Target, an ABM domain-containing protein from Streptosporangiaceae: MKPAPGIYGLLTVFTLLDGSGEAFDKLAEETVEAVQRNEPDTLLFVCHAVKSAPLQRIVYELYRDEVGYGEHQRQPHMERFATERVKYVLAANVIELSVNAAKVVPLPTRTVL

Starting design, a 70-residue minibinder: SKEERRERGEEKAERAAEKFVPILRANGIKAKRGDITIEYFDDDDDVSVAVLAFKDKDTGDRFELYVRLR

Folding the sequences together gives this model.
């Protein structure tokens, strides 16, 4: 599949303070929920635990274009994420990406009754 | 005093930013102190975390270090 030109990608590797994983993950989950409700131009926002590195998290992001990324950056929940995460994060490395090829479908969700 | 704690925190952040430059250069990244921004975050008290950010103009990659000031 050839994706549309101009799709803007980011990969962020966070290194967390020891003992902060649960708190960071709760904050990240709340952020994902707000992204899902408010950001139609954010195509993917996926938070990963790194199996070999318990104090690392990877967030993979795709936006329709750089304008969509700008809209994402201005969201109140993103300002909150940036402010609140300072309690849990030691370092971040943010890598810009373009998309050369892709296959994307919705992730399965768990229904809790 | 509150002002003395703030000044010490700002001095700590500045020293960390100065130390960040040779680390970047040792990794082949062109950097000078003026390329590093410092943003302060305070959670109900005086400043407690400084975020030092460097963006590599050649690659667009961004590096952030979170410095505890207390």
């Amino acid at each position: 599949m050839k994706p549309a030109p101009g799709i803007y990608g980011l990969l962020t590797v966070f290194t967390l303070l020891d003992g902060s994983g649960e708190a960071f993950d709760k904050l990240a989950e709340e952020t994902v929920e707000a992204v899902q409700r408010n950001e139609p131009d954010t195509l993917l926002f996926v938070c990963h635990a790194v199996k070999s590195a318990p104090l690392q998290r990877i967030v993979y992001e795709l936006y329709r274009d750089e304008v969509g990324y700008g809209e994402h950056q201005r969201q109140p929940h993103m300002e909150r994420f940036a402010t609140e995460r300072v309690k849990y994060v030691l370092a971040a490395n943010v890598i810009e990406l373009s998309v050369n090829a892709a296959k994307v479908v919705p992730l399965p969700t768990r229904t809790v009754l | 005093s509150k002002e003395e704690r703030r000044e010490r925190g700002e001095e700590k952040a500045e020293r960390a930013a100065e130390k960040f430059v040779p680390i970047l250069r040792a990794n082949g990244i062109k950097a000078k102190r003026g390329d590093i921004t410092i943003e302060y975050f305070d959670d109900d008290d005086d400043v407690s975390v400084a975020v030092l950010a460097f963006k590599d103009k050649d690659t667009g990659d961004r590096f952030e270090l979170y410095v505890r000031l207390r």

The site spans the end of a target helix, including Thr83, Arg85, Val86 and Lys87, the loop residue Val89, and a strand from Leu90 to Glu96. All structures and outcomes here are computed, not measured.

The binder's third strand pairs with the target strand, with binder Arg62, Glu64 and Tyr66 making backbone hydrogen bonds to target Val94, Ala92 and Leu90, respectively. Binder Phe41 and Val49, on the first and second strands, rest against the target helix. Each variant is made from, and compared with, the best design so far, called the incumbent.

## Variant 1: positions 51, 63, 64 and 66

With Val51Ala, Phe63Gln, Glu64Asn and Tyr66Glu, predicted affinity comes out far behind the incumbent's. The variant has no reliable placement on the target. In the incumbent, binder Glu64 forms a salt bridge with target Arg85, while binder Tyr66 hydrogen-bonds to that arginine and covers target Val86, Val89, Leu90 and Ala91. A carboxylate probably suits this nonpolar patch poorly, though any of the substitutions may contribute.

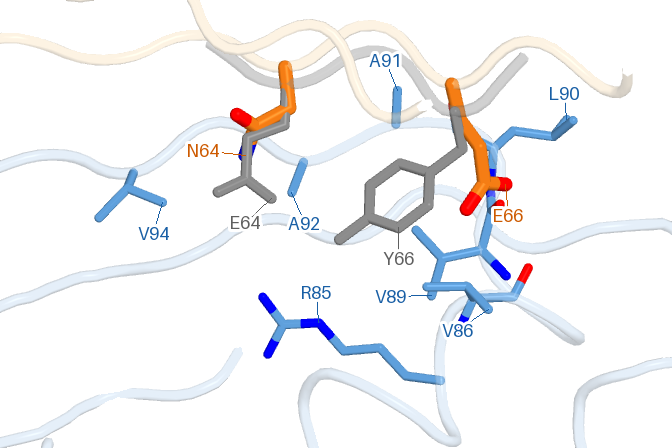
Tyr66Glu and Glu64Asn laid onto the incumbent's pose, with old side chains gray, new ones orange, and target residues, including Arg85, Val86 and Leu90, blue. The close-ups each come from a single predicted structure, whose polar contacts are dashed; the discussion ignores those that don't recur across predictions.

## Variant 2: positions 41, 60, 63 and 66

When Phe41Val, Gly60Ile, Phe63Tyr and Tyr66Met are modeled, the complex is strongly destabilized. No dependable binding mode emerges. The binder gives up the Phe41 ring, which lies against target Thr83 and Val86, as well as the ring and hydroxyl of Tyr66. Lost aromatic packing is a plausible cause, but it cannot be separated from the changes at 60 and 63.

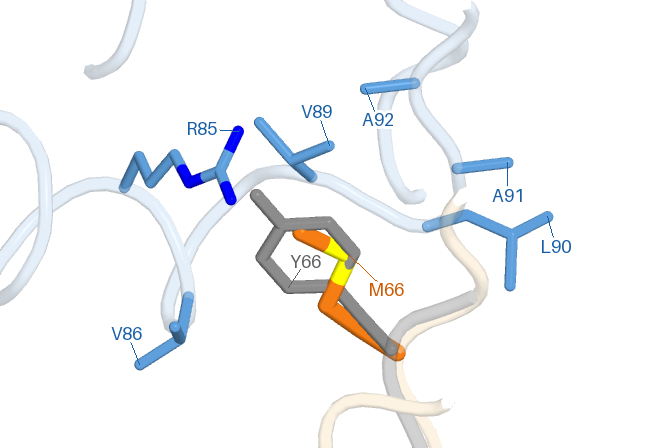
Tyr66Met with target Arg85, Val86 and Val89 through Ala92.

## Variant 3: positions 61 and 63

Asp61Asn and Phe63Leu, both on the third strand, are predicted to leave binding about unchanged. Binder Asn61 still touches target Ile95 and adds a hydrogen bond to the backbone of target Glu96. Binder Leu63 meets target Asn93 as phenylalanine does, suggesting that a ring is unnecessary there. The starting design remains the incumbent.

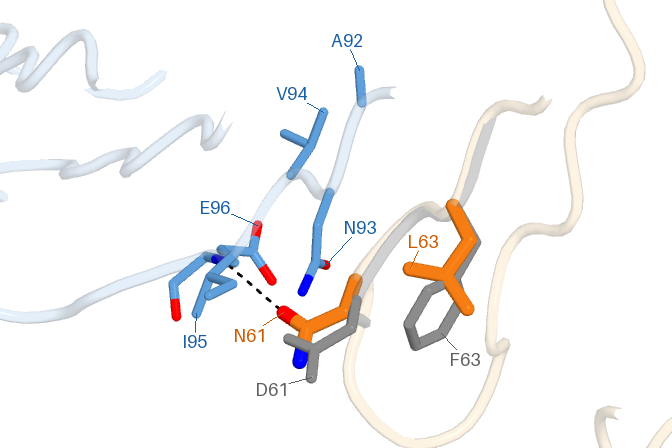
Asp61Asn and Phe63Leu with target Ala92 through Glu96.

## Variant 4: positions 49, 61, 63 and 64

The binder carrying Val49His, Asp61Asn, Phe63Leu and Glu64Phe outperforms the incumbent in predicted binding. Binder His49 reaches target Lys87 as well as Val86. Binder Phe64 keeps the backbone bond to target Ala92 and trades the salt bridge for packing against target Val94. Meanwhile, binder Asn61 only grazes the target, and binder Arg68 loses its hydrogen bond to the target's Val86 backbone.

Since the changes at 61 and 63 are neutral as a pair, the gain probably comes from 49, 64 or both. All four substitutions are carried forward.

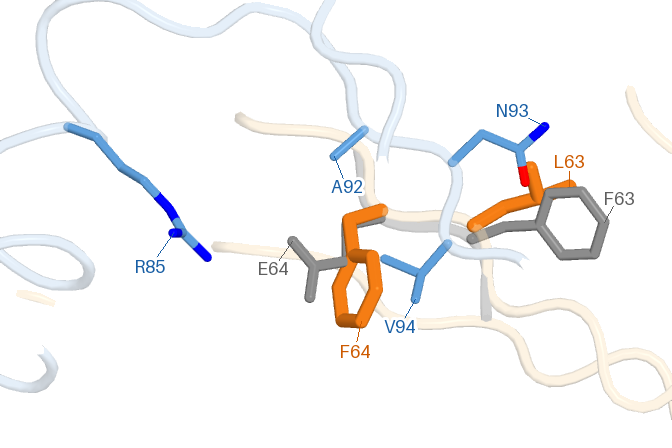
Glu64Phe and Phe63Leu with target Arg85, Ala92, Asn93 and Val94.

## Variant 5: positions 7, 20, 22 and 64

With Glu7Lys, Phe20Trp, Pro22Lys and Phe64Glu, binding is expected to be on par with the incumbent's. The first three sit in the binder's helix and make no lasting target contact. Binder Glu64 lets go of target Val94 but keeps its backbone bond and packing with target Ala92. Phenylalanine therefore looks dispensable, which points toward His49 as the source of the earlier gain. The incumbent stays.

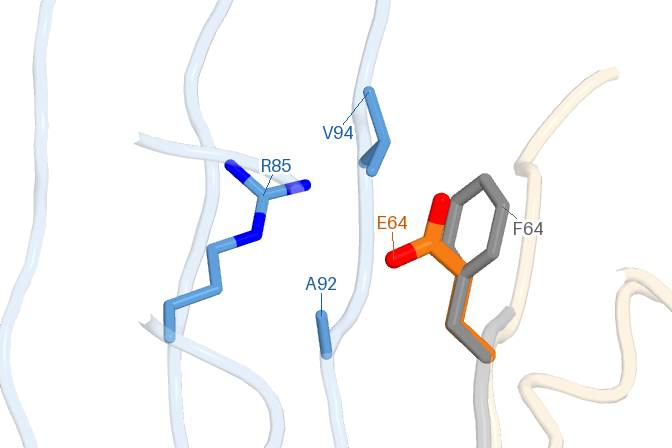
Phe64Glu with target Arg85, Ala92 and Val94.

## Variant 6: positions 62 and 63

The computed affinity of the Arg62Pro and Leu63Met variant falls far behind the incumbent's. Its position on the target is uncertain. In the incumbent, binder Arg62 pairs its backbone with target Val94. Proline lacks an amide hydrogen and fits poorly within a strand, so it likely disrupts the pairing, although the methionine is not tested alone.

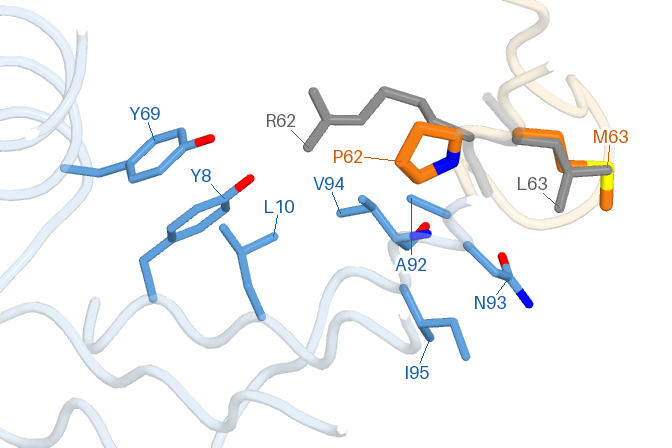
Arg62Pro and Leu63Met laid onto the incumbent's pose, with target residues including Ala92 through Ile95.

## Variant 7: positions 63 and 65

Modeling Leu63Tyr and Leu65Tyr greatly destabilizes the complex. No trustworthy arrangement remains from which to read contacts. In the incumbent, binder Leu63 rests on target Asn93, and binder Leu65 only brushes target Leu90 and Ala91. The starting design accommodates phenylalanine at 63, so ring size alone is an unlikely explanation there. The added hydroxyl, or crowding at 65, may disturb the binder's strand.

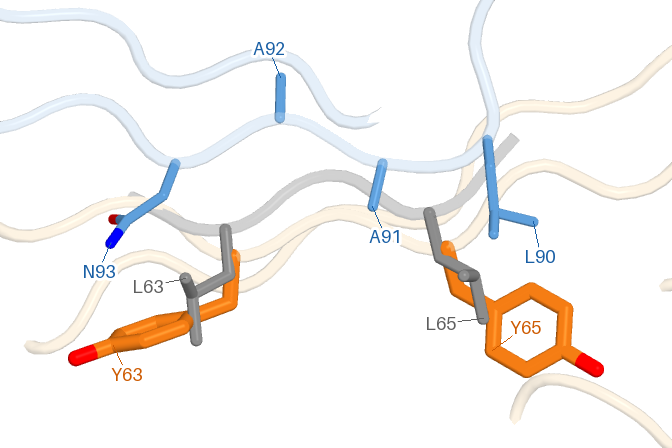
Leu63Tyr and Leu65Tyr laid onto the incumbent's pose, with target Leu90 through Asn93.

## Variant 8: positions 49 and 65

Together, His49Ala and Leu65Lys are predicted to weaken binding sharply. The binder cannot be placed with confidence. Alanine removes the ring that meets target Val86 and Lys87, while lysine puts a charge at a nonpolar position in the pairing strand. Both replacements of binder Leu65 accompany large losses despite its slight target contact, so it may support the binder's own structure.

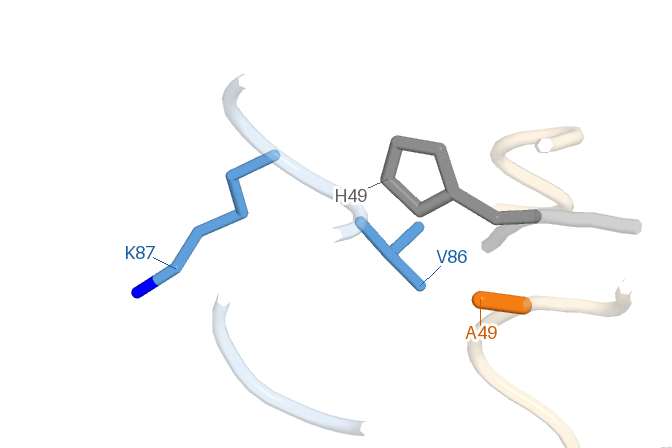
His49Ala with target Val86 and Lys87.

## Variant 9: positions 22, 42, 49 and 64

Carrying Pro22Lys, Asp42Glu, His49Ser and Phe64Glu, the binder underperforms the incumbent in modeled binding. Binder Ser49 scarcely reaches target Val86 and misses Lys87, while binder positions 22 and 42 have no regular target contact. Pro22Lys and Phe64Glu also appear in the neutral variant 5, making the shorter side chain at 49 the likeliest cause.

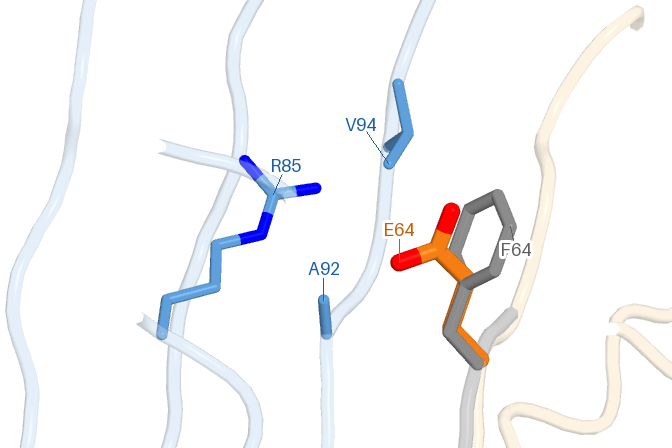
Phe64Glu beside target Arg85, Ala92 and Val94.

## Variant 10: positions 23, 43, 64 and 68

With Ile23Glu, Asp43Glu, Phe64Glu and Arg68Asn, the binder is expected to bind more tightly than the incumbent. Binder Glu64 regains the salt bridge to target Arg85, and the longer acid at 43 just reaches target Lys87. Binder His49 gains a hydrogen bond to the backbone of target Val86, though binder Arg62 loses its packing against target Val94. Positions 23 and 68 have no persistent target contact before or after.

The new polar contacts may explain the gain, but no substitution is isolated. All four are carried forward.

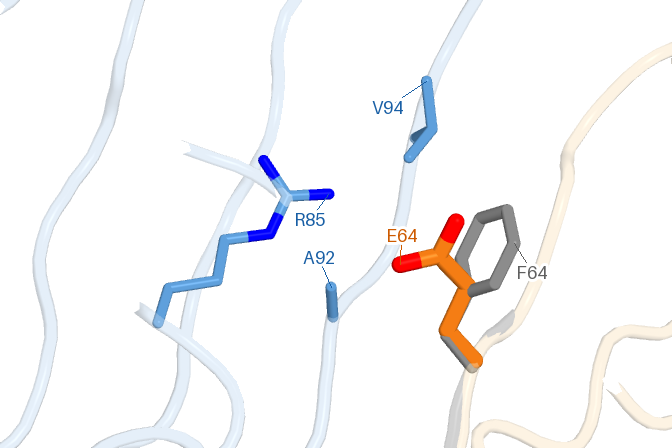
Phe64Glu near target Arg85, Ala92 and Val94.

## Variant 11: positions 18 and 54

The predicted affinity of the Glu18Lys and Phe54Ile variant comes out ahead of the incumbent's. Neither binder position, one in the helix and one in the second strand, consistently touches the target, and the salt bridge from binder Glu64 to target Arg85 disappears. The contacts do not explain this gain. Both substitutions are carried forward.

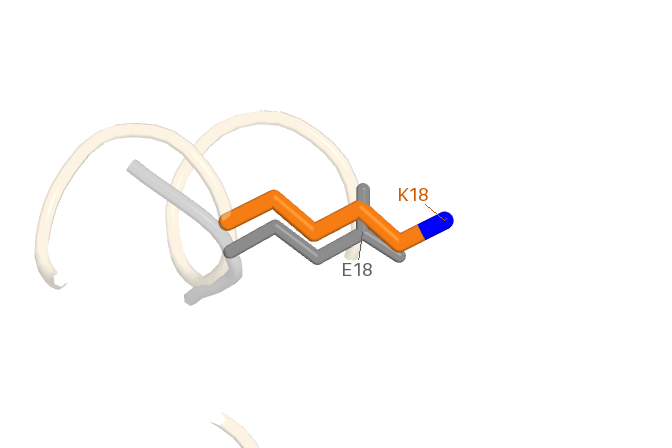
Glu18Lys, with no target residue close enough to draw.

## Variant 12: positions 20 and 44

When Phe20Arg and Asp44Gly are modeled, the complex is destabilized. Neither the helix position 20 nor the loop position 44 engages the target directly. Yet binder His49 loses its packing against target Lys87, as does binder Leu63 against target Asn93, suggesting an indirect shift in the binder's shape or seating. The salt bridge to target Arg85 returns without rescuing the variant.

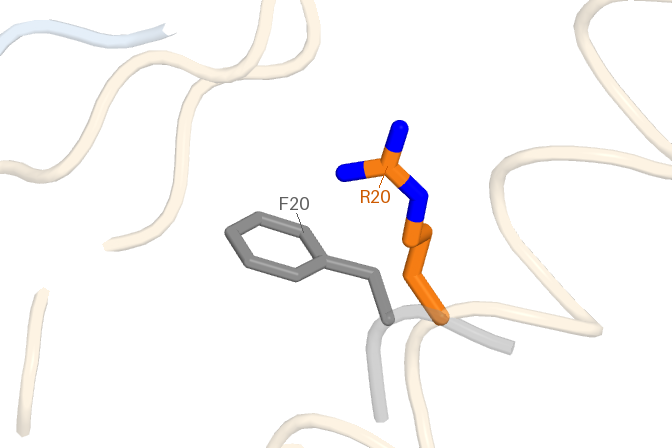
Phe20Arg, with no target residue near enough to appear.

## Variant 13: positions 32 and 34

Lys32Ala and Gly34Ser are predicted to leave binding essentially as it is. Both lie in a binder loop with no sustained target contact in either design, which probably explains the tolerance. Neither is kept.

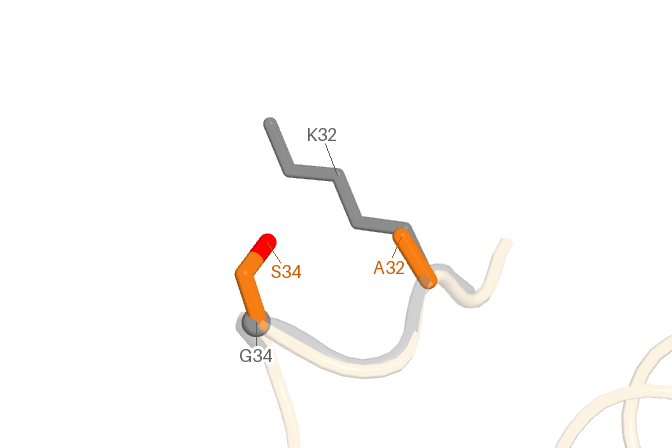
Lys32Ala and Gly34Ser, with no target residue in drawing range.

## Variant 14: positions 19, 29, 43 and 49

The binder bearing Lys19Glu, Ile29Val, Glu43Asp and His49Ala underperforms the incumbent in computed binding. Binder Ala49 still touches target Val86 but loses the hydrogen bond to its backbone and the contact with target Lys87. Binder Asp43 also falls short of that lysine, and binder Asn61 slips off target Ile95. Positions 19 and 29 lie outside the interface.

Loss of the histidine is again a likely cause. Because Ala49 allows a defined complex here, Leu65Lys probably contributes to the larger loss in variant 8.

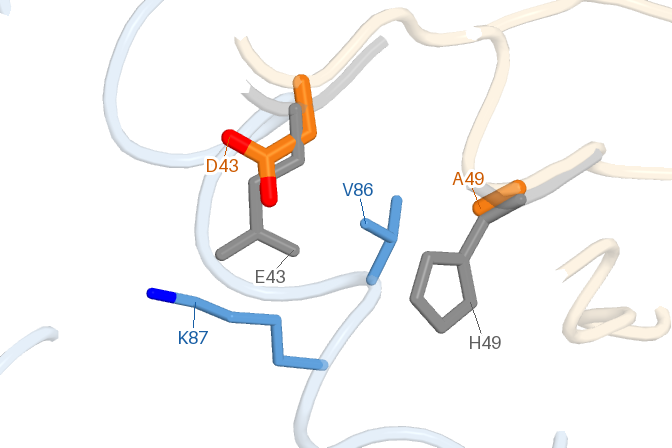
His49Ala and Glu43Asp with target Val86 and Lys87.

## Variant 15: positions 41, 43, 62 and 63

With Phe41Ile, Glu43Arg, Arg62Gln and Leu63Val, binding is expected to be looser than the incumbent's. Binder Ile41 retains the contacts with target Thr83 and Val86. Binder Arg43 lies against target Thr83 and Lys87 and forms a salt bridge with target Glu84, but brings its positive charge close to the lysine's. Binder Lys55 gains a salt bridge to target Glu96.

Packing thins elsewhere, between binder Gln62, Val63 and His49 and target Val94, Asn93 and Lys87, respectively. These losses and the charge repulsion may outweigh the new salt bridges.

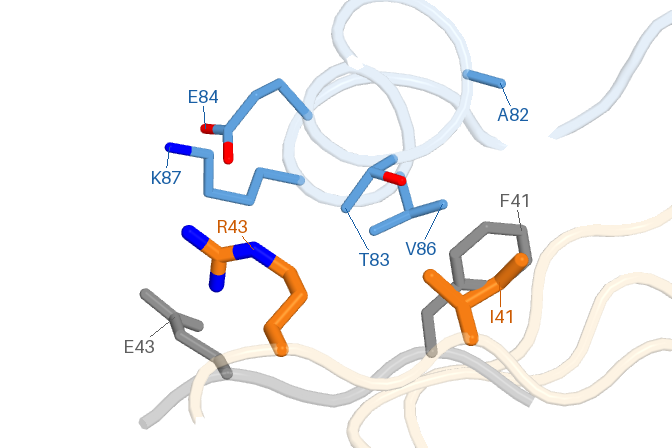
Phe41Ile and Glu43Arg with target residues including Thr83, Glu84, Val86 and Lys87.

## Variant 16: positions 41, 43, 61 and 66

For Phe41Tyr, Glu43Arg, Asn61Asp and Tyr66Phe, modeled affinity comes out behind the incumbent's. Binder Tyr41 extends to target Ala82, and binder Asp61 stays against target Ile95. Binder Phe66 preserves the packing and backbone pairing but lacks the hydroxyl that bonds to target Arg85. Binder Arg43 meets target Lys87, which binder His49 again loses. Either the missing hydroxyl or the arginine could account for the decline.

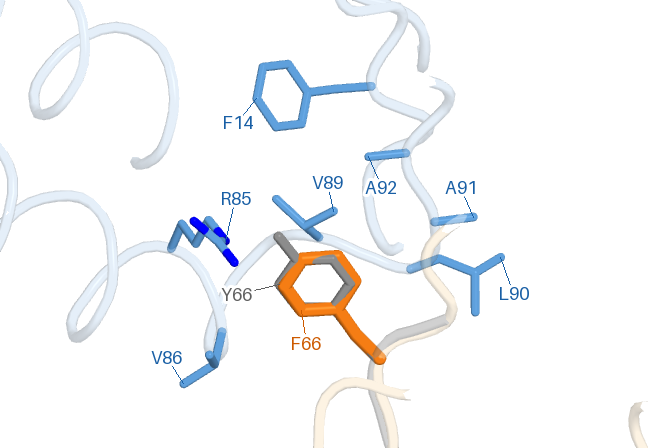
Tyr66Phe with target residues including Phe14, Arg85, Val86 and Leu90.

## The resulting design

Variant 11 is the best overall, with a confidently modeled interface and far better predicted binding than the start. It carries Glu18Lys, Ile23Glu, Asp43Glu, Val49His, Phe54Ile, Asp61Asn, Phe63Leu and Arg68Asn.

Final sequence: SKEERRERGEEKAERAAKKFVPELRANGIKAKRGDITIEYFDEDDDVSHAVLAIKDKDTGNRLELYVNLR

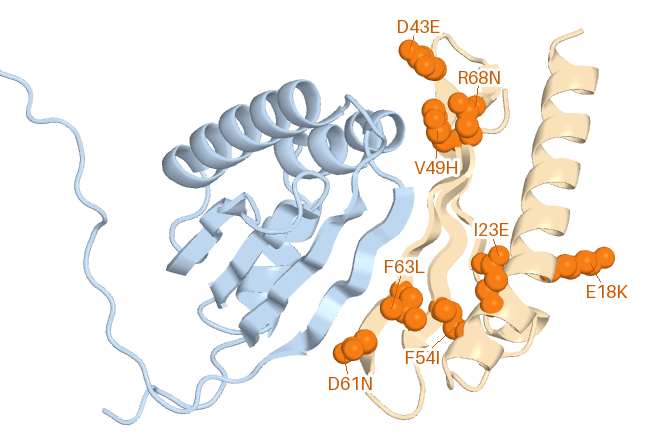
The whole final complex, with the target pale blue, the binder pale orange, and side chains that differ from the start as orange spheres.

## What the target wants

The predictions favor an intact binder strand whose positions 62, 64 and 66 pair with target Val94, Ala92 and Leu90. They favor tyrosine at 66, with its ring over the nonpolar patch and its hydroxyl toward target Arg85, and histidine at 49, which spans target Val86 and Lys87 and bonds to the backbone there. Binder Phe41 completes the packing against the target helix.

Leucine or phenylalanine serves at binder position 63, and asparagine or aspartate at 61. Position 64 accepts glutamate or phenylalanine, and its salt bridge does not reliably track predicted binding.

The predictions disfavor variants with proline at 62, small residues at 49, tyrosine at 63, arginine at 43, or replacements for Leu65 or Tyr66. Each warning is inferred from substitutions made in combination. Binder positions outside the interface also deserve care, since changes there can move predicted binding in either direction.